Scientist: The target is an IS30 family transposase from Francisella noatunensis, with this sequence: MSERPSSANRKNLYHFEGDTIVGKDHKGAIVTMVDRASRFTILAKSIDRTANSINRILYKVSNGHKILTATFDNGKEFAKHKKLTSETGIKSILC

The starting binder is a nanobody: QVQLQESGGGLVQAGESLRLSCAASGGTISNYDMGWFRQAPGKEREFVASISWDGKEIYAMDFVKGRFTISRDNSKNTLYLQMNSLKPEDTAVYYCAAWLISDDDIVRLPDAYWGQGTQVTVSS

Structure prediction before any mutation:
């Protein structure tokens, strides 16, 4: 059911590392997200790898799971991270 | 509930091929998207490839594109991973997973069905 760590461990929770995988023929993508502390892992299908699509996924995930930061490798997927932060409080970090 | 069992792992030399199978029981895989994950010693489990329930959507990580081919045969209730041109970096336990298609296209991996894993070891 709920996996609630001790209060000391909670400072490390909710910082997700993300990645995107392009579908065959460059259509669609899978977004992977892993909580760096708990290793809780989420997969999501996306229309593409654009920042708008990634931000929509982060918005949907945040309704069911707390997210403080989401860091994705490379690219323009996070061009709209300030918009996401203002709507959800999630900080997107480009690497 | 669907139960998954991987097979086909083993010890091979670099450049050789292996074919992994993931046989399902206790239910049909026809309604499940499925995928392969791997975990090397001392490393995090990582996504390798996935295939949709109807076989039409295939996703694979760049590090395996051109070398690994995911496929499924719903009539045999089995998922496959053909691994060619194996490298020592491919050494890992390979896990099969299955998940139902959700309305929001989001899967929380603890909720997926997982196999127990099959060891692949590639020596140089």
């Amino acid at each position: 059911m709920s996996e609630r760590p001790s209060s000391a461990n909670r400072k490390n929770l909710y910082h997700f590392e993300g990645d995107t995988i392009v579908g065959k023929d460059h259509k669609g993508a899978i977004v992977t997200m892993v909580d760096r502390a708990s290793r809780f892992t989420i997969l999501a299908k996306s229309i593409d790898r654009t920042a708008n699509s990634i931000n929509r996924i982060l918005y949907k995930v945040s309704n069911g799971h707390k997210i403080l930061t989401a860091t994705f490798d490379n690219g323009k997927e996070f061009a709209k991270h300030k918009k996401l932060t203002s709507e959800t409080g999630i900080k997107s970090i480009l690497c | 509930q669907v139960q998954l069992q991987e097979s086909g792992g083993g010890l091979v030399q670099a450049g050789e091929s292996l074919r992994l199978s993931c046989a399902a029981s206790g239910g049909t895989i026809s309604n499940y998207d499925m995928g392969w994950f791997r975990q090397a010693p001392g490393k995090e489990r990582e996504f390798v490839a996935s295939i949709s329930w109807d076989g039409k959507e295939i996703y694979a990580m760049d590090f395996v594109k051109g070398r690994f081919t995911i496929s499924r045969d719903n009539s045999k209730n089995t998922l496959y991973l053909q691994m060619n041109s194996l490298k020592p970096e491919d050494t890992a336990v390979y896990y099969c997973a299955a998940w139902l298609i959700s309305d929001d296209d989001i899967v929380r991996l603890p909720d997926a069905y997982w196999g127990q894993g099959t060891q692949v070891t590639v020596s140089s």

With residues numbered sequentially along each chain, how does it sit?

Colleague: Its CDR3 runs along a target strand, with Asp105, Val107 and Leu109 making backbone hydrogen bonds to the target's Lys45, Leu43 and Thr41. Binder Ile106 meets target Lys60 and Val61 on a helix, while binder Arg108 and Pro110 rest against target Phe40. In CDR2, Tyr59 covers target Gly23, Ala29 and Ile30. The structures are computed rather than measured, as is every verdict on whether binding rises, falls or holds.

Scientist: What happens with tyrosine 59 to histidine, aspartate 105 to tryptophan and leucine 109 to asparagine?

Colleague: Predicted binding is greatly reduced, and the variant cannot be placed reliably. Binder Leu109 lies against target Thr41 and Leu43, where a polar amide probably fits poorly, though any of the mutations could contribute.

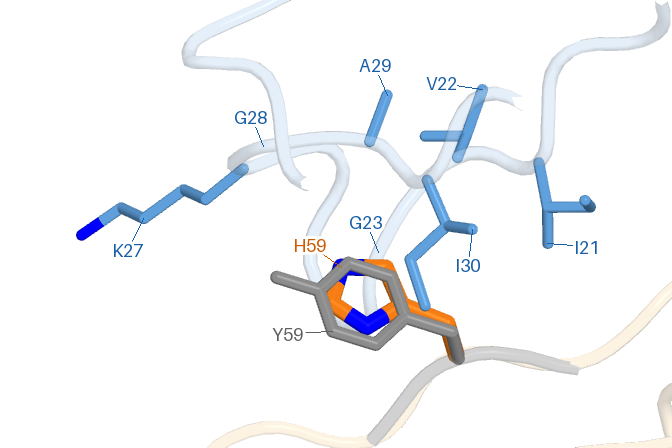
Tyrosine 59 to histidine, overlaid on the earlier pose, with the old side chain gray, the new one orange and target residues, including Gly23 and Ile30, blue. Only one of the repeated predictions is pictured each time, with dashes for its possible hydrogen bonds; the text follows the consensus of the predictions, so the two can differ.

Scientist: And serine 52 to asparagine, arginine 108 to phenylalanine and leucine 109 to aspartate?

Colleague: That is predicted to diminish binding, leaving the pose uncertain. Aspartate would bring a charge beside the target's Leu43, where shedding water could be costly.

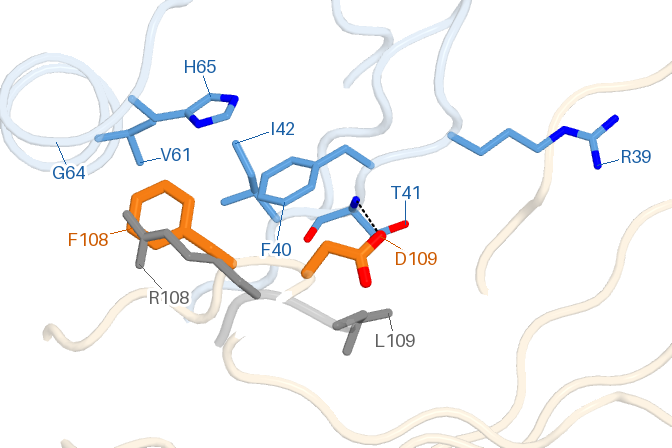
Arginine 108 to phenylalanine and leucine 109 to aspartate, near target Phe40 and Thr41.

Scientist: What about tyrosine 59 to arginine, aspartate 105 to asparagine and valine 107 to glutamate?

Colleague: This variant is predicted to bind far more weakly, with no dependable structure. New charges near the target's Ile30 and Leu43 may clash with that hydrophobic surface.

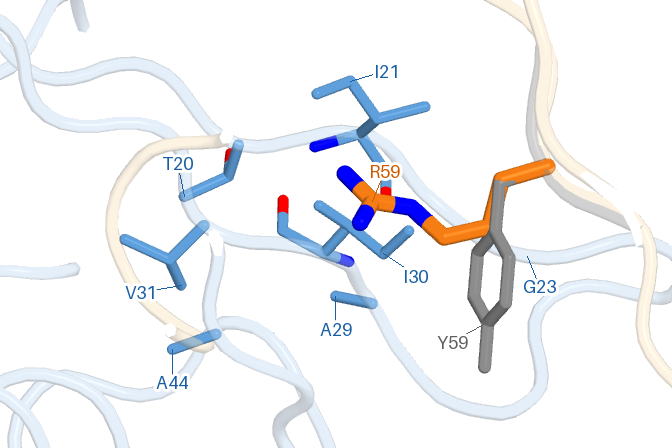
Tyrosine 59 to arginine, overlaid on the earlier pose beside target Ile21 and Ile30.

Scientist: Suppose we take isoleucine 58 to glutamate, tyrosine 59 to phenylalanine and leucine 109 to histidine.

Colleague: The set is predicted to be highly damaging, and its contacts are unclear. Phenylalanine keeps the ring, but the other mutations may sacrifice nonpolar contact with the target's Lys24 and Leu43.

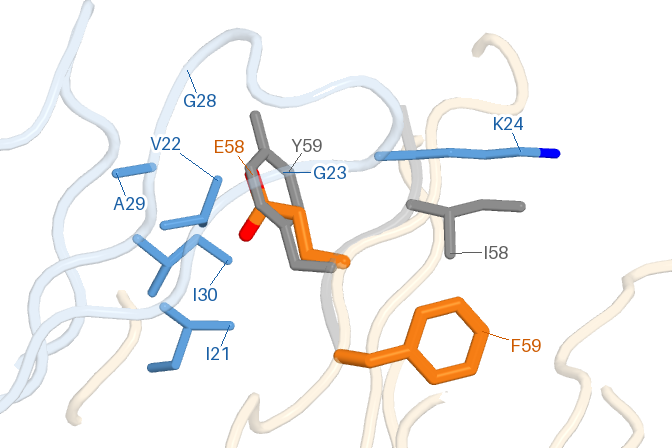
Tyrosine 59 to phenylalanine and isoleucine 58 to glutamate, overlaid on the earlier pose near target Lys24 and Ile30.

Scientist: How do serine 52 to tyrosine, aspartate 105 to glutamate and proline 110 to valine fare?

Colleague: Predicted binding is sharply reduced, and no clear arrangement emerges. Binder Ser52 only grazes target Lys45, yet tyrosine might crowd that spot. Losing proline may also loosen the loop over target Phe40.

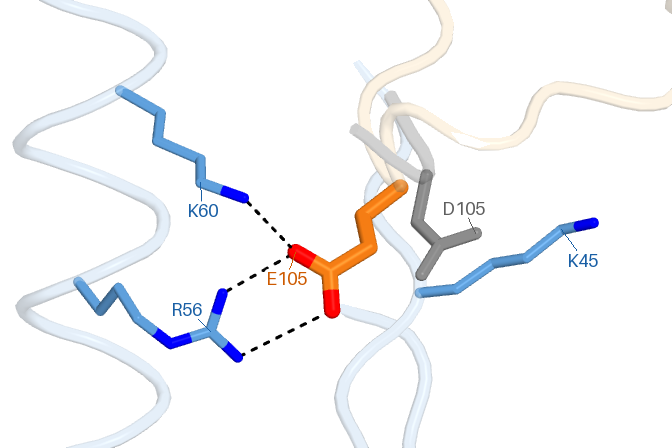
Aspartate 105 to glutamate, with target Lys45, Arg56 and Lys60.

Scientist: And serine 52 to proline, tyrosine 59 to proline and valine 107 to isoleucine?

Colleague: They are predicted to be strongly deleterious. Without a trustworthy pose, I can only infer that the prolines distort CDR2, besides removing the ring that covers target Ile30.

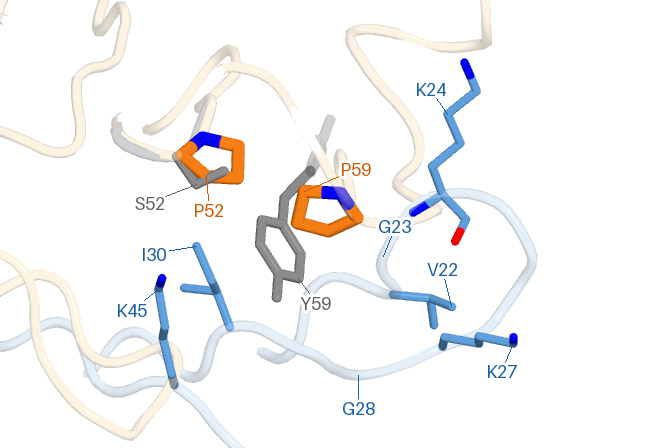
Tyrosine 59 and serine 52 to proline, overlaid on the earlier pose near target Ile30 and Lys45.

Scientist: What of glutamate 57 to glycine, isoleucine 58 to glutamate and tyrosine 59 to alanine?

Colleague: Predicted binding is much reduced, and the placement is doubtful. The binder gives up Glu57's salt bridge to target Lys45 and the Tyr59 ring, plausibly much of CDR2's grip.

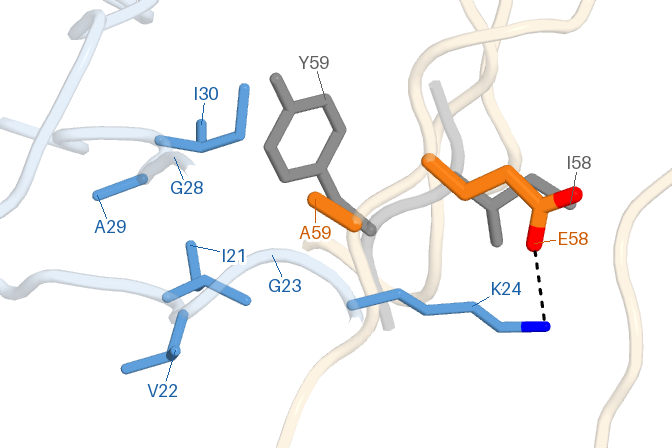
Tyrosine 59 to alanine and isoleucine 58 to glutamate, near target Lys24 and Ile30.

Scientist: How about isoleucine 106 to valine, arginine 108 to isoleucine and leucine 109 to isoleucine?

Colleague: That variant is predicted to bind much more weakly and has no settled pose. All the replacements are hydrophobic, so shape probably matters too: valine reaches less far toward target Val61, and isoleucine branches closer to the backbone than leucine.

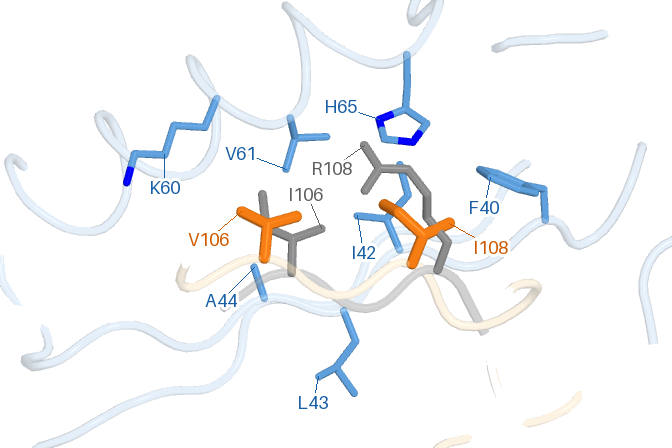
Isoleucine 106 to valine and arginine 108 to isoleucine, near target Phe40 and Val61.

Scientist: And aspartate 104 to arginine, isoleucine 106 to phenylalanine and arginine 108 to leucine?

Colleague: Predicted binding is greatly improved, and this variant replaces the starting design as the reference. Binder Phe106 keeps contact with target Lys60 and Val61 and adds Ile42 and Ala44. Binder Leu108 reaches beyond target Phe40 to Ile42 and His65. Together they appear to fill the hydrophobic space between strand and helix, though neither is tested alone.

Binder residue 104 only brushes target Lys60, before and after. Binder Asp105 trades its packing against target Lys45 for a salt bridge to Lys60, and binder Tyr59 gains contact with target Val22.

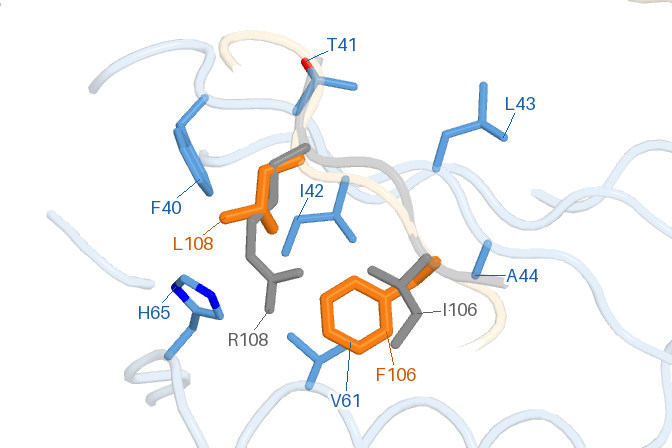
Isoleucine 106 to phenylalanine and arginine 108 to leucine, with target Phe40, Ile42, Val61 and His65.

Scientist: From that reference, what do aspartate 103 to tyrosine, aspartate 105 to glutamate and leucine 108 to valine do?

Colleague: They are predicted to diminish binding severely. Binder residue 105 loses its backbone bond to target Lys45 and its salt bridge to Lys60, and the shorter Val108 misses target Ile42. Those losses seem to outweigh binder Ile58's renewed packing against target Lys24. Position 103 makes no lasting contact either way.

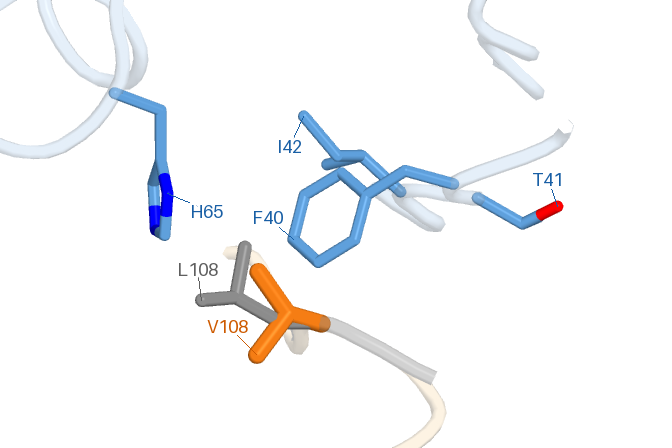
Leucine 108 to valine, with target Phe40, Ile42 and His65.

Scientist: What about isoleucine 58 to methionine, phenylalanine 106 to leucine and valine 107 to threonine?

Colleague: The combination is predicted to be very damaging, with no reliable placement. Leucine may underfill the space by target Ile42, while threonine puts a hydroxyl where valine touches target Leu43.

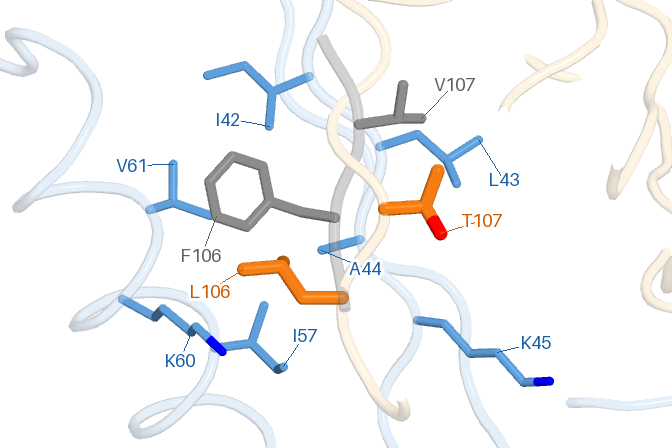
Phenylalanine 106 to leucine and valine 107 to threonine, near target Ile42, Leu43 and Val61.

Scientist: And serine 50 to threonine, tyrosine 59 to serine and leucine 109 to proline?

Colleague: Predicted binding is heavily reduced. The pose is unresolved, but proline lacks an amide hydrogen and could disrupt backbone pairing with target Thr41. Serine also offers far less surface than tyrosine.

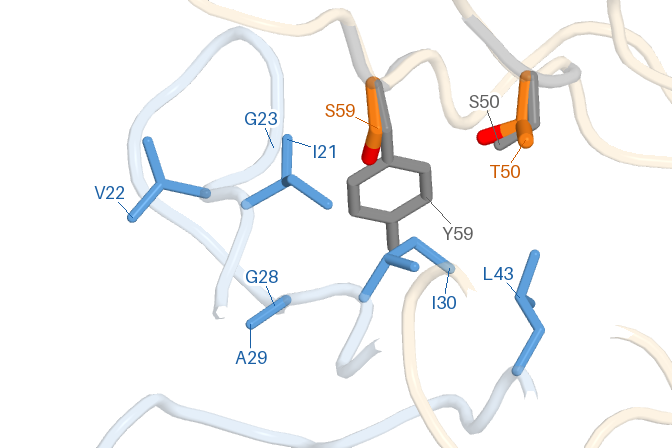
Tyrosine 59 to serine and serine 50 to threonine, overlaid on the earlier pose near target Val22 and Ile30.

Scientist: Consider aspartate 33 to glutamine, phenylalanine 106 to methionine and leucine 109 to tyrosine.

Colleague: This variant is predicted to bind far more weakly, and its geometry is uncertain. It forfeits binder Asp33's salt bridge to target Lys45, swaps a rigid ring for a flexible chain, and may crowd target Thr41.

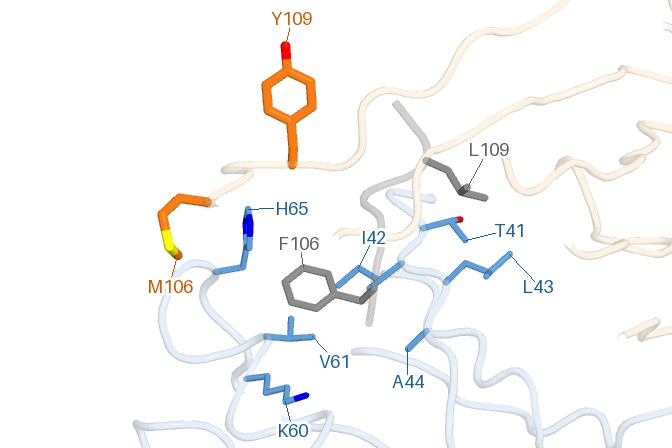
Phenylalanine 106 to methionine and leucine 109 to tyrosine, overlaid on the earlier pose near target Thr41 and Val61.

Scientist: What follows from aspartate 33 to serine, leucine 108 to threonine and leucine 109 to asparagine?

Colleague: They are predicted to be highly deleterious, yielding no credible pose. The same salt bridge is removed, and polar side chains probably cover the target's Phe40, Ile42 and Leu43 poorly.

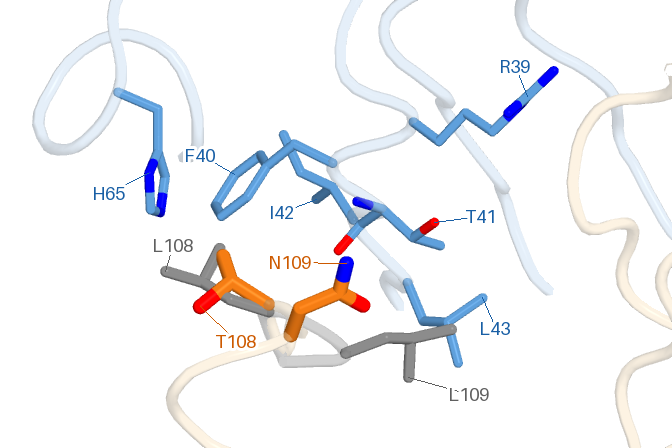
Leucine 109 to asparagine and leucine 108 to threonine, along target Phe40 to Leu43.

Scientist: And arginine 104 to glutamine, aspartate 105 to glutamate and phenylalanine 106 to tryptophan?

Colleague: Predicted binding is reduced. Binder Trp106 gains target Gly64 but loses Ile42, suggesting the larger ring sits less well. Yet binder Glu105 keeps the old bonds and adds a salt bridge to target Arg56, and binder Asp103 gains a hydrogen bond to target Lys60, so the contacts don't fully explain the result.

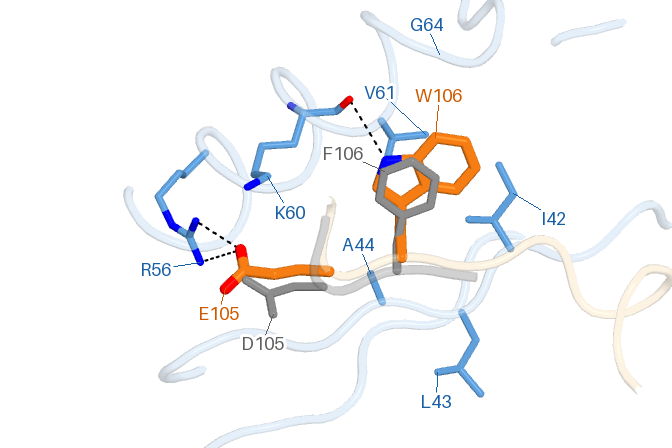
Phenylalanine 106 to tryptophan and aspartate 105 to glutamate, with target Ile42, Arg56, Lys60 and Gly64.

Scientist: How about methionine 34 to leucine, arginine 104 to glycine and phenylalanine 106 to isoleucine?

Colleague: These are predicted to diminish binding greatly, leaving the contacts undetermined. Binder Met34 has no steady hold on the target to lose, but isoleucine probably gives up the ring's reach to target Ile42, and glycine may slacken CDR3.

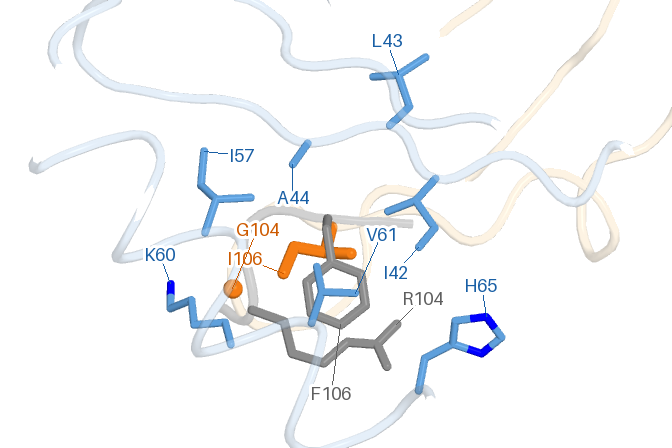
Phenylalanine 106 to isoleucine and arginine 104 to glycine, near target Ile42 and Lys60.

Scientist: What of glutamate 57 to proline, tyrosine 59 to phenylalanine and leucine 108 to arginine?

Colleague: Predicted binding is sharply reduced, with no convincing placement. The salt bridge from binder Glu57 to target Lys45 goes, as does the tyrosine hydroxyl, and arginine may fail to reach target Ile42, as in the starting design.

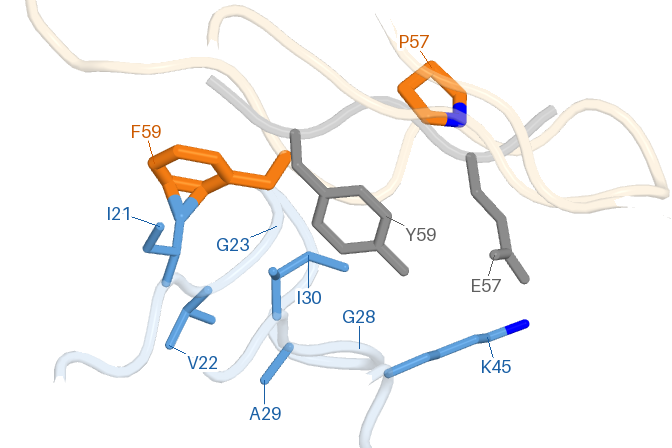
Tyrosine 59 to phenylalanine and glutamate 57 to proline, near target Ile30 and Lys45.

Scientist: And isoleucine 58 to threonine, isoleucine 101 to leucine and leucine 108 to proline?

Colleague: This variant is predicted to bind more tightly and becomes the reference. Binder Thr58 keeps the backbone bond to target Lys24, and Leu101 makes a new contact with target Lys45. Binder Pro108 retains target Phe40 but lets go of Ile42 and His65. The new contact or a stiffer loop might compensate, but the effects cannot be separated.

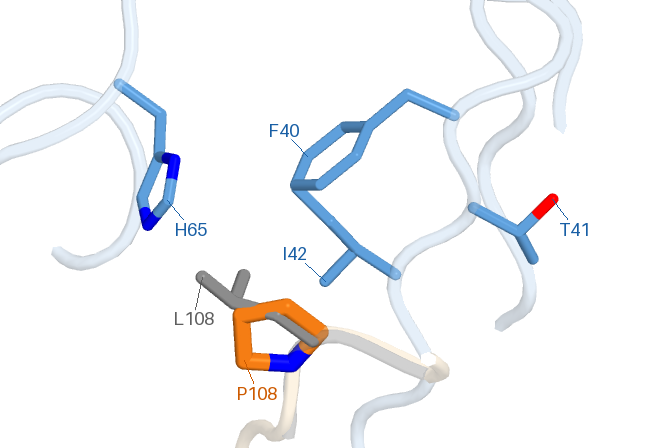
Leucine 108 to proline, with target Phe40, Ile42 and His65.

Scientist: From there, what about tryptophan 99 to phenylalanine, arginine 104 to aspartate and phenylalanine 106 to isoleucine?

Colleague: They are predicted to be severely damaging, and the pose is unreliable. Smaller side chains probably weaken binder Trp99's contact with target Leu43 and Phe106's span from target Ile42 to the helix and His65.

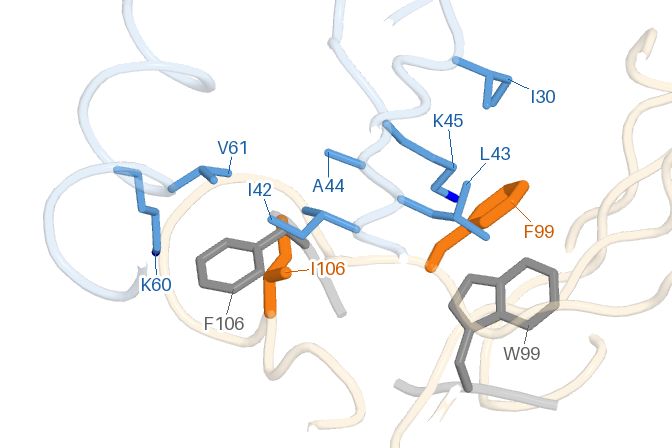
Phenylalanine 106 to isoleucine and tryptophan 99 to phenylalanine, near target Ile42, Leu43 and Val61.

Scientist: Which design comes out best overall?

Colleague: The one carrying Thr58, Leu101, Arg104, Phe106 and Pro108. It is predicted to bind far more tightly than the start, with moderate confidence in the modelled interface. Its sequence is: QVQLQESGGGLVQAGESLRLSCAASGGTISNYDMGWFRQAPGKEREFVASISWDGKETYAMDFVKGRFTISRDNSKNTLYLQMNSLKPEDTAVYYCAAWLLSDRDFVPLPDAYWGQGTQVTVSS

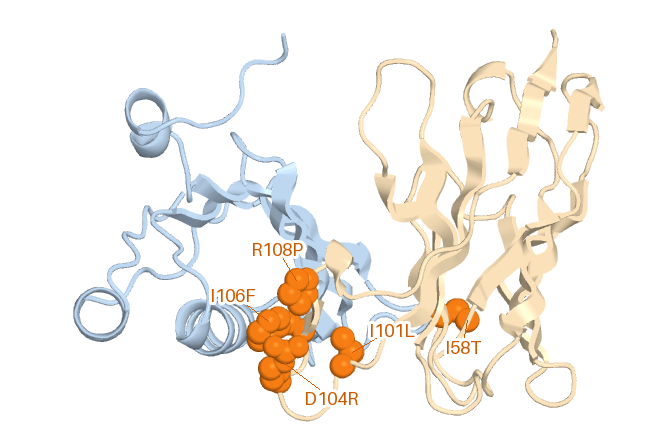
The final complex, with the target pale blue, the binder pale orange and side chains that differ from the start as orange spheres.

Scientist: So what does this target want from a binder?

Colleague: The predictions favor a CDR3 whose backbone pairs with the target's Thr41, Leu43 and Lys45, flanked by well-fitted hydrophobic side chains. On the binder, that means Phe106 between strand and helix, Trp99, Val107 and Leu109 by target Leu43, and proline or leucine at 108, with Pro110, over target Phe40. Binder Tyr59, Phe47 and Met61 cover the patch around target Ile21 and Ile30. The binder's acidic Glu44, Glu57 and Asp105 pair with target Arg39, Lys45 and Lys60, respectively.

The predictions disfavor variants that replace Tyr59, Phe106 or Leu109, even conservatively, put polar groups on the hydrophobic strand, or remove acids facing target Lys45. Because the mutations always come in groups, each single-position preference remains an inference.